The site on 8-oxo-dGTP diphosphatase posed a problem of mixed chemistry. Aromatic and aliphatic side chains on its strands and loops lay among lysines and arginines, so a binder had to cover nonpolar surface while accommodating charge. The candidate was a helical minibinder of 70 residues. All structures and binding effects described here were computed, and none was measured.

Target sequence: MDEKIHYVVATGIVIKDGKYLIAKRADYEKAFPGLWTVPGGKLEQKDYKNRKHDTDAGQWYNVVEDLLRREVMEEVGLEMDKINYLASLTFVRPDGIPSLVLSMFAEYKSGEVKLGEGLTEYAWVTLEDAKNYKLIQGIYEELEMLDKSLKGKKIGEWGKEEK

Starting binder sequence: QSFLEKLEQVKNQEDLIEFIDEFAKNTPQTGLSEDKLQEFKDLLENNPGSEEVFQAIYDFISDAMRNFPY

Backbone model:
């Protein structure tokens, strides 16, 4: 496989009144059954290739943001306000394909939670509440990073303390 | 060598049980539950020679890897 090729995934932490949306994966899911996650999805070429280009140079802007808005609406039924970058990570999937995950966040804009296929429960949680949930590894630390930002600290880099 | 490449080398029930044992050691990274993997081993052991059981479990694991959510 070309060393430069990665799957691209966007995930979104939705914030409402100082709480974060988490959702439980269905027990029938083949990967991470019954674990708590945030909504998101994989970028596919069909997400942009049939759209009119945004520029004369054949470019599409806001592809990750548009993907995330669609996935959040499909999975949890919500509209988000401005989408912001929180952190990114990579890992090698069990099939050997590398994946880049863009962890994003946004304030809630509208809608009532309506779970899509593959999710069976949801909760609006504080950072402290989140400790009581079996979250997919890494998500708690992302919530912690974001929570510090909402309490007046600048969003930093993963694993680095703000001074 | 990826877990999918290792799975592709599995030819029979014995190979699949051995694969499952190795795969279970990496559950946090692969996303399959330990309970589900144990269920698969029990099914294989209780249905020796069943091509249907072998293929169903093989396909489940392959599909989980190919459709990994991240």

In the starting model, the binder's Phe68–Pro69–Tyr70 tail lay against the target's Phe32, Phe91 and their neighbors. Binder helix 4 met target Lys30, and helix 1 met the loop carrying target Pro94. Each mutation below was made in the binder and judged against the baseline, the best design up to that point.

## Variant 1: the last residue

For p.Tyr70Phe, the predicted result was a neutral change. Removing the hydroxyl cost a hydrogen bond to target Thr37, but the ring still packed against Phe32, Phe91 and Ile136, and the backbone added a hydrogen bond to Ser99. The ring seemed to matter more than its hydroxyl. The baseline kept Tyr70.

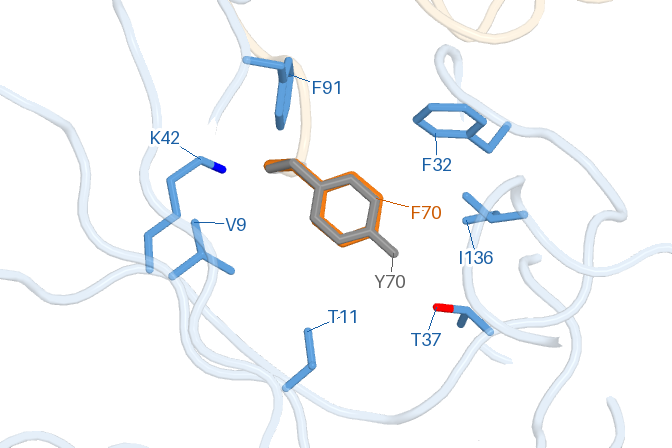
The p.Tyr70Phe site, with the old side chain in gray, the new in orange, and target residues including Phe32, Thr37 and Phe91 in blue. Dashes in these pictures mark polar contacts in a single prediction; only those that persist from model to model count as bonds in the text.

## Variant 2: helices 2 and 4

Swapped into the baseline, p.Asp15Glu + p.Pro28Ala + p.Phe60Tyr boosted predicted binding. Position 15 made no lasting target contact, position 28 still only grazed target Phe32 and Gln137, and Tyr60 lay against target Lys30 as phenylalanine had. Binder Tyr70 lost its backbone hydrogen bond to target Arg93. These contacts did not explain the gain or single out a mutation. All three were carried forward.

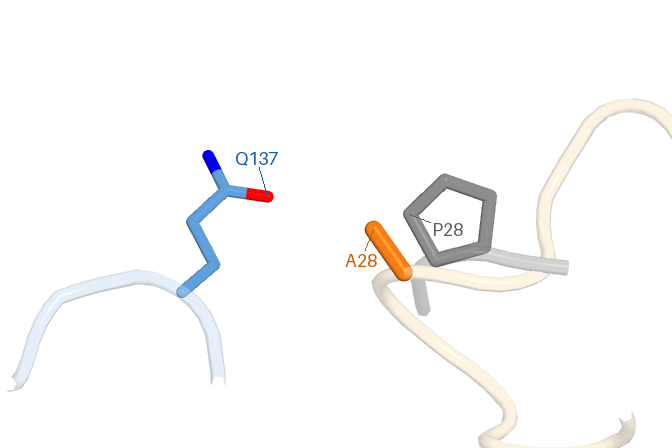
The p.Pro28Ala mutation beside target Gln137.

## Variant 3: position 70 in a new background

The p.Tyr70Phe mutation left predicted affinity about the same. Either ring packed against target Phe32, Phe91 and Ile136, and the backbone hydrogen bond to Ser99 persisted, now joined by one to Arg93. The hydroxyl again looked dispensable, though Tyr70 stayed.

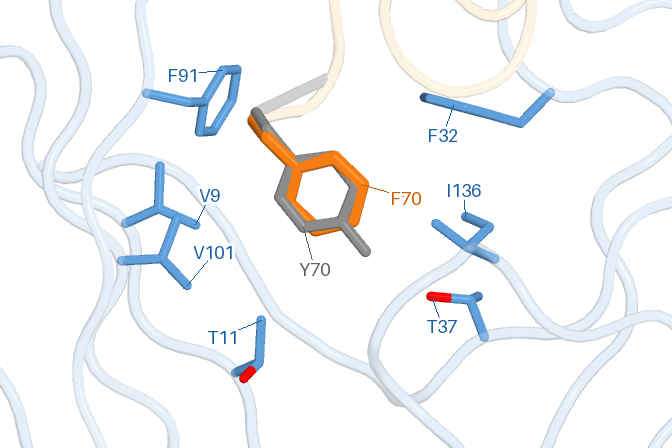
The p.Tyr70Phe mutation among target Phe32, Phe91, Val101 and Ile136.

## Variant 4: position 28

The prediction for p.Ala28Arg was a setback. Like alanine, arginine merely brushed target Phe32 and Gln137 from helix 2. A long, charged side chain may have carried a cost with no partner to repay it, although the contacts showed no clear cause. Ala28 was retained.

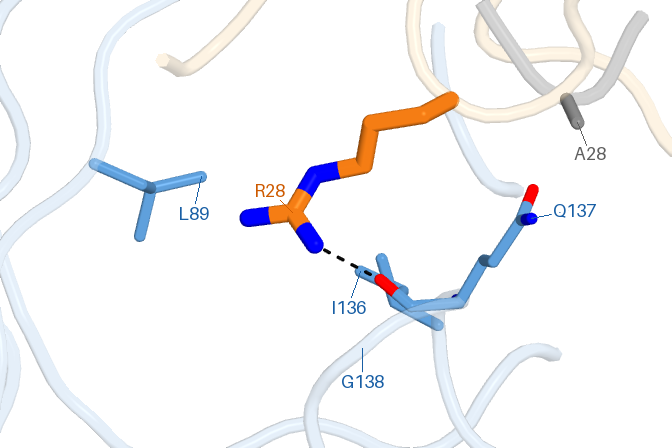
The p.Ala28Arg mutation near target Leu89, Ile136 and Gln137.

## Variant 5: the tail proline

Introduced into the baseline, p.Pro69Glu severely impaired predicted binding, and the binder could no longer be placed reliably. Proline had nestled against target Arg25, Ala31 and Phe32, with a backbone hydrogen bond to Lys42. Glutamate might have suited those basic neighbors, but the compact ring and restrained backbone apparently mattered more. Pro69 stayed.

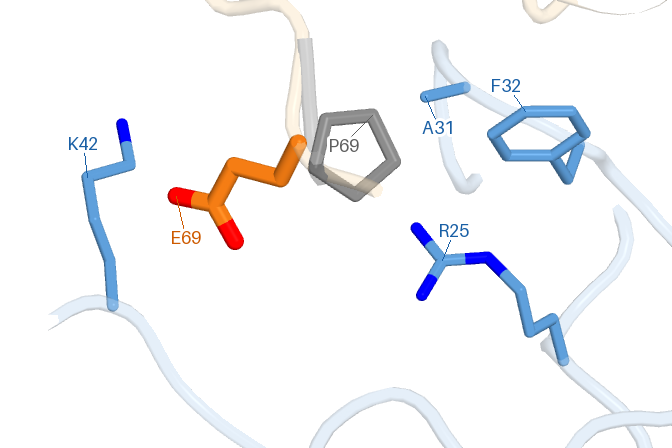
The p.Pro69Glu mutation with target Arg25, Ala31, Phe32 and Lys42.

## Variant 6: position 65

The p.Met65Phe mutation raised predicted affinity. Both side chains reached from helix 4 to target Pro94, but a flat aromatic face plausibly fitted the proline ring better than flexible methionine did. Binder Ser33 also came to rest against target Pro33. Phe65 entered the baseline.

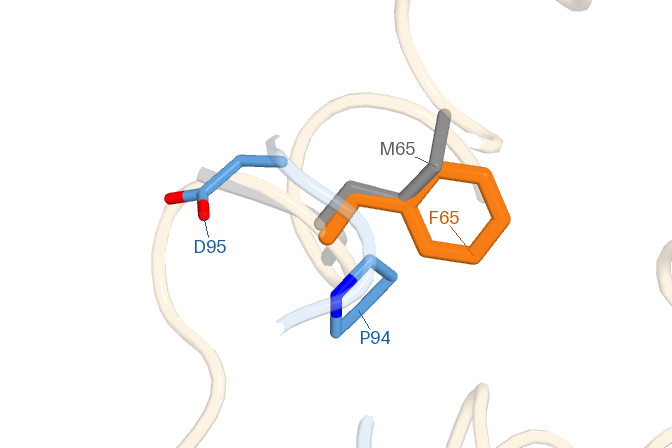
The p.Met65Phe mutation beside target Pro94 and Asp95.

## Variant 7: position 25

For p.Lys25Gly, the computed outcome was a loss. Neither residue maintained contact with the target, although binder Ser33 left target Pro33. Glycine tends to destabilize helices, so a looser helix 2 was a possible cause. Lys25 was kept.

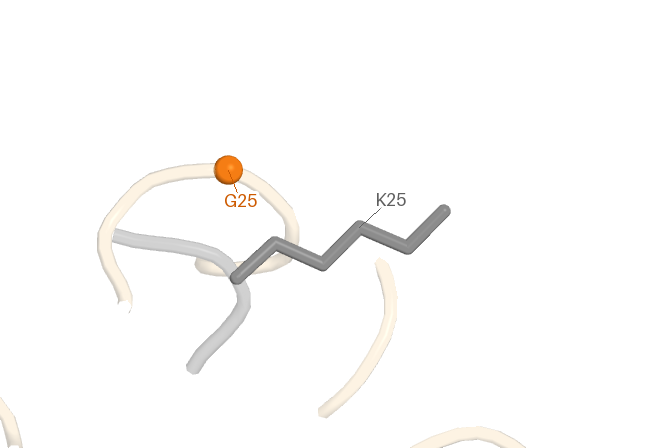
The p.Lys25Gly mutation, with no target residue near enough to draw.

## Variant 8: helices 1 and 4

Placed in the baseline, p.Leu4Val + p.Tyr60Arg + p.Asp63Arg sharply weakened predicted binding and left no dependable model of the complex. Leu4 had packed against target Asp95 and made a backbone hydrogen bond with Pro94. Tyr60 and Asp63 had both touched target Lys30, the aspartate through a salt bridge. Arginines beside that lysine would be expected to repel it, but their effect could not be separated from the valine's. None was adopted.

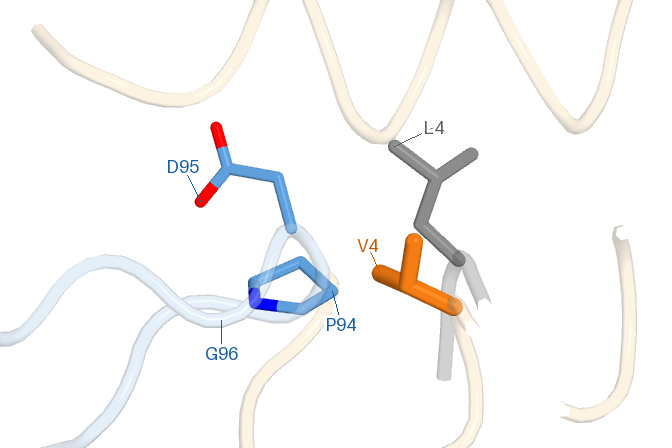
The p.Leu4Val mutation near target Pro94, Asp95 and Gly96, with the variant laid onto the earlier design's pose.

## Variant 9: position 32

The p.Leu32Val mutation compromised predicted affinity. Both residues only skimmed target Lys30, while binder Thr30 gained contact with target Pro94 and binder Ser33 parted from target Pro33. Branching close to the backbone may have reshaped this binder loop. Leu32 remained.

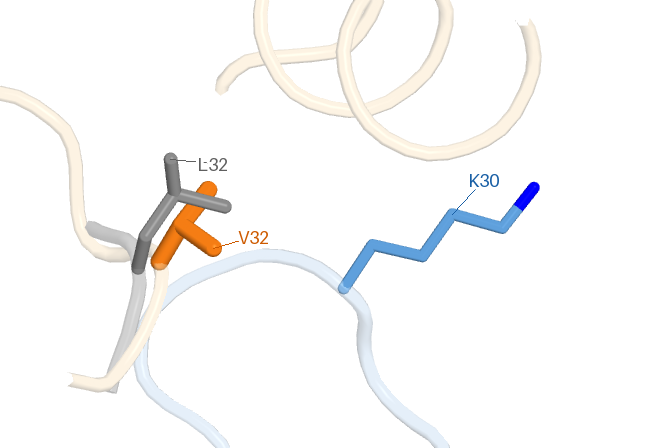
The p.Leu32Val mutation near target Lys30.

## Variant 10: the loop glycine

For p.Gly31Ala, the prediction was a large setback. The backbone hydrogen bond with target Phe32 survived, and the new methyl group touched target Ala31. Binder Tyr70 gained contact with target Val101, while binder Ser33 lost target Pro33. Since the added packing did not help, the loop may have needed a conformation or close approach that glycine allows most easily. Gly31 was retained.

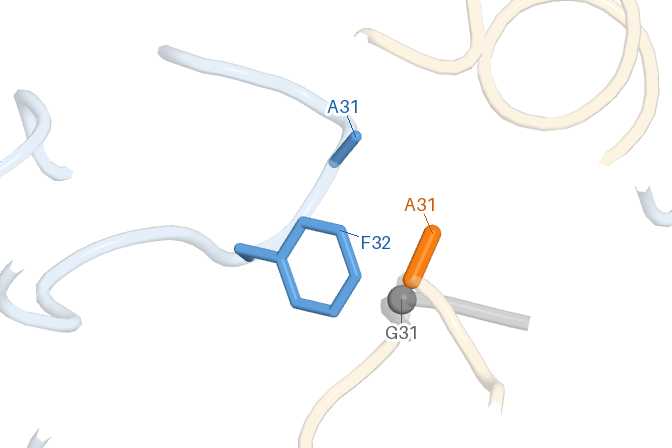
The p.Gly31Ala mutation beside target Ala31 and Phe32.

## Variant 11: position 60

Swapped into the baseline, p.Tyr60Phe impaired predicted binding. The ring still lay against target Lys30, though binder Ser33 lost its contact with target Pro33. This reversal isolated a preference for tyrosine, suggesting that it had contributed to the gain in variant 2. Its hydroxyl may have suited the polar surroundings, but no hydrogen bond was evident. Tyr60 stayed.

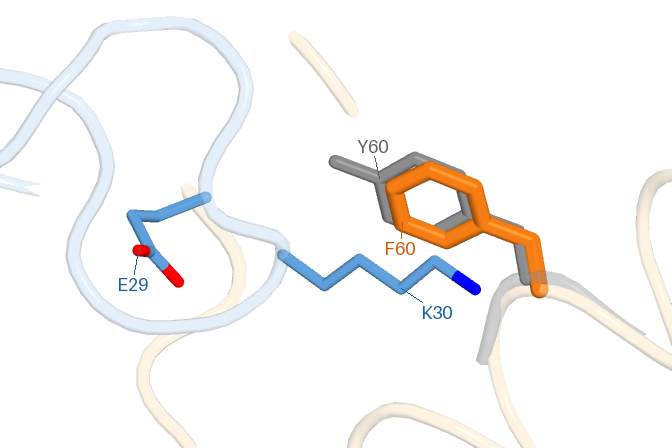
The p.Tyr60Phe mutation beside target Glu29 and Lys30.

## Variant 12: both termini and helix 4

The p.Ser2Pro + p.Asp63Phe + p.Tyr70Phe combination greatly reduced predicted affinity. Pro2 packed against target Gly96, which serine had only grazed. Phe63 touched target Lys30 but could not form the salt bridge, and Phe70 kept its packing without the hydrogen bond to target Thr37. Because p.Tyr70Phe alone had been neutral earlier, suspicion fell on the lost charge pair or the proline. The baseline was unchanged.

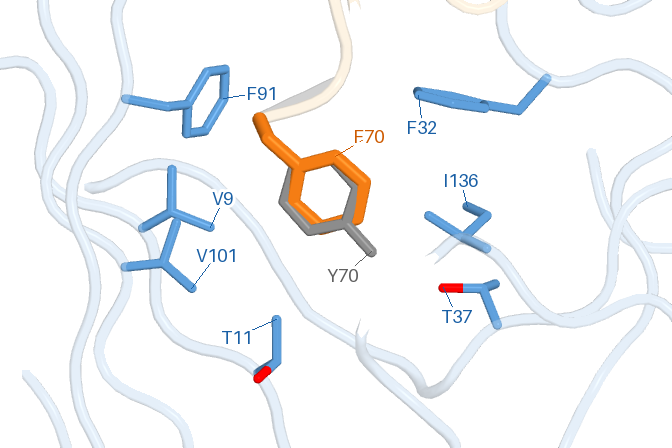
The p.Tyr70Phe mutation of this variant among target Phe32, Thr37, Phe91 and Ile136.

## Variant 13: the tail phenylalanine

The computed result for p.Phe68Glu was a major loss. Glutamate still touched target Phe32, Phe91, Arg93 and Pro94 and kept the backbone hydrogen bonds to Lys42 and Arg93. Binder Tyr70 gained target Val101, and binder Ser33 lost target Pro33. Similar contacts concealed different chemistry: a carboxylate among nonpolar rings probably gave up water without adequate compensation. Phe68 was kept.

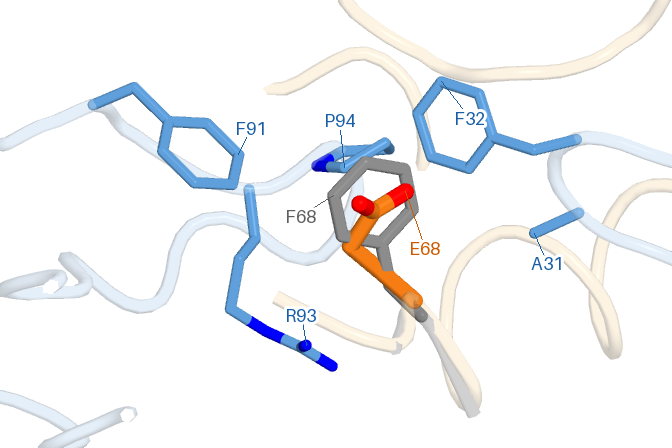
The p.Phe68Glu mutation among target Phe32, Phe91, Arg93 and Pro94.

## Variant 14: position 23

Introduced into the baseline, p.Phe23Leu strengthened predicted binding. Neither side chain held a target contact, so the effect was probably indirect, perhaps through the packing of helix 2. Binder Thr30 settled against target Pro94, while binder Ser33 left target Pro33, showing that this contact was not required for a gain. Leu23 was carried forward.

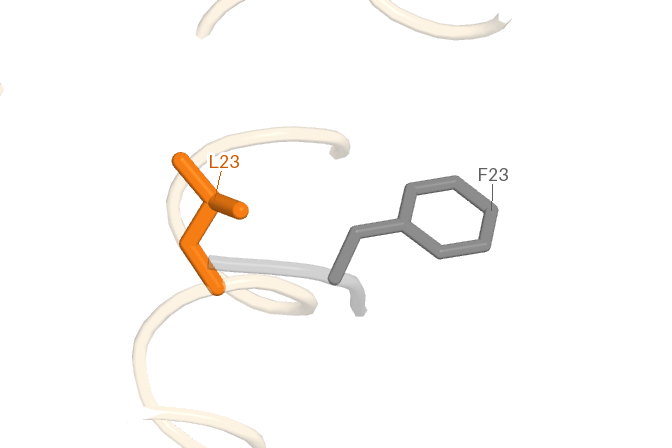
The p.Phe23Leu mutation, with no target residue within drawing range.

## Variant 15: around target Pro94

The p.Ser2Gly + p.Leu4Gly + p.Phe65Tyr combination severely compromised predicted affinity. Gly2 only brushed target Pro94, and Gly4 kept the backbone hydrogen bond to it but lost leucine's packing on Asp95. Tyr65 touched both target residues and made a backbone hydrogen bond to Arg93. Elsewhere, binder Phe3 stopped packing on target Pro94, as did binder Asp63 on target Lys30. The glycines may have loosened the start of helix 1, but no mutation could be blamed alone, and none was kept.

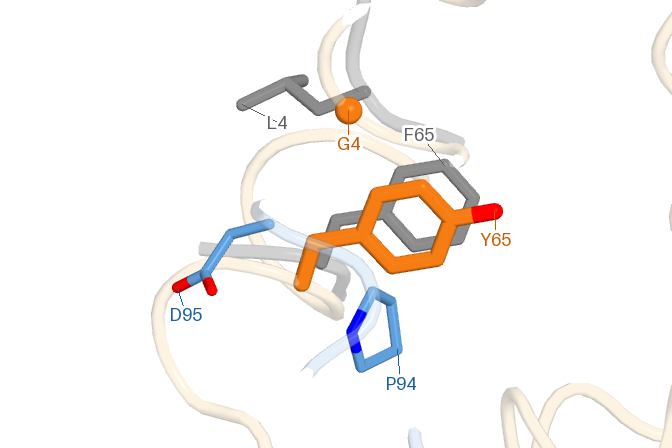
The p.Phe65Tyr and p.Leu4Gly mutations beside target Pro94 and Asp95.

## Variant 16: position 31 revisited

For p.Gly31Val, the prediction was a steep decline. Valine lost the backbone hydrogen bond with target Phe32 and packed against Pro94, which binder Thr30 no longer touched. Binder Tyr70 regained a backbone hydrogen bond to target Arg93. Together with the alanine result, this suggested that the loop tolerated a side chain here poorly. Gly31 stayed.

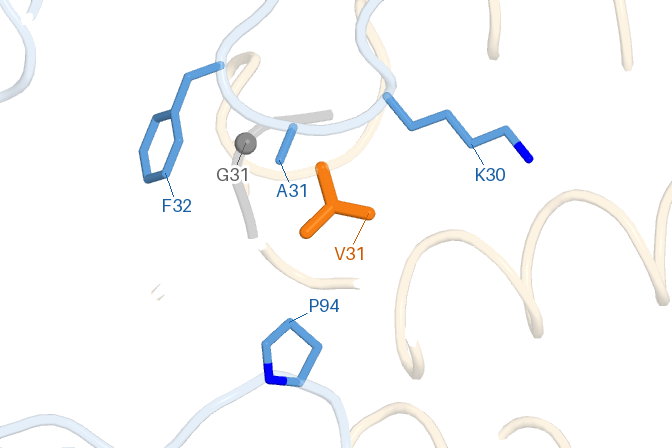
The p.Gly31Val mutation with target Lys30, Ala31, Phe32 and Pro94.

## What the target wanted

The best design was variant 14, which carried p.Asp15Glu + p.Phe23Leu + p.Pro28Ala + p.Phe60Tyr + p.Met65Phe. It was predicted to bind far better than the starting design, and its interface was modelled with confidence.

Final binder sequence: QSFLEKLEQVKNQEELIEFIDELAKNTAQTGLSEDKLQEFKDLLENNPGSEEVFQAIYDYISDAFRNFPY

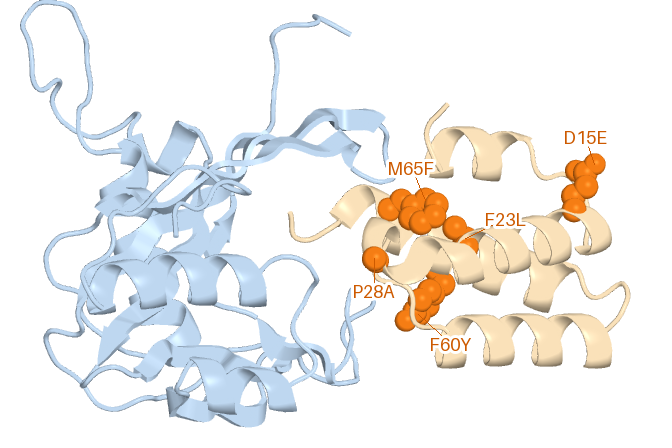
The final complex, with the target in pale blue, the binder in pale orange and the side chains that differ from the start as orange spheres.

The predictions favored a ring-rich binder tail against target Phe32 and Phe91: phenylalanine at 68, proline at 69 and either tyrosine or phenylalanine at 70, with backbone hydrogen bonds to target Lys42, Arg93 and Ser99. Beside target Pro94 they preferred Phe65 to methionine, and beside target Lys30 they preferred Tyr60 to phenylalanine. The Asp63 salt bridge and the Leu4 packing also looked worth keeping, although both were altered only in combinations. The binder's loop did best with Gly31 and Leu32, and helix 2 with Leu23, Lys25 and Ala28, despite their having little or no target contact.

The predictions argued against glutamate at 68 or 69, even with basic target residues nearby, and against adding a side chain at 31. More tentatively, they discouraged positive charge facing target Lys30 and glycines near the binder's N terminus.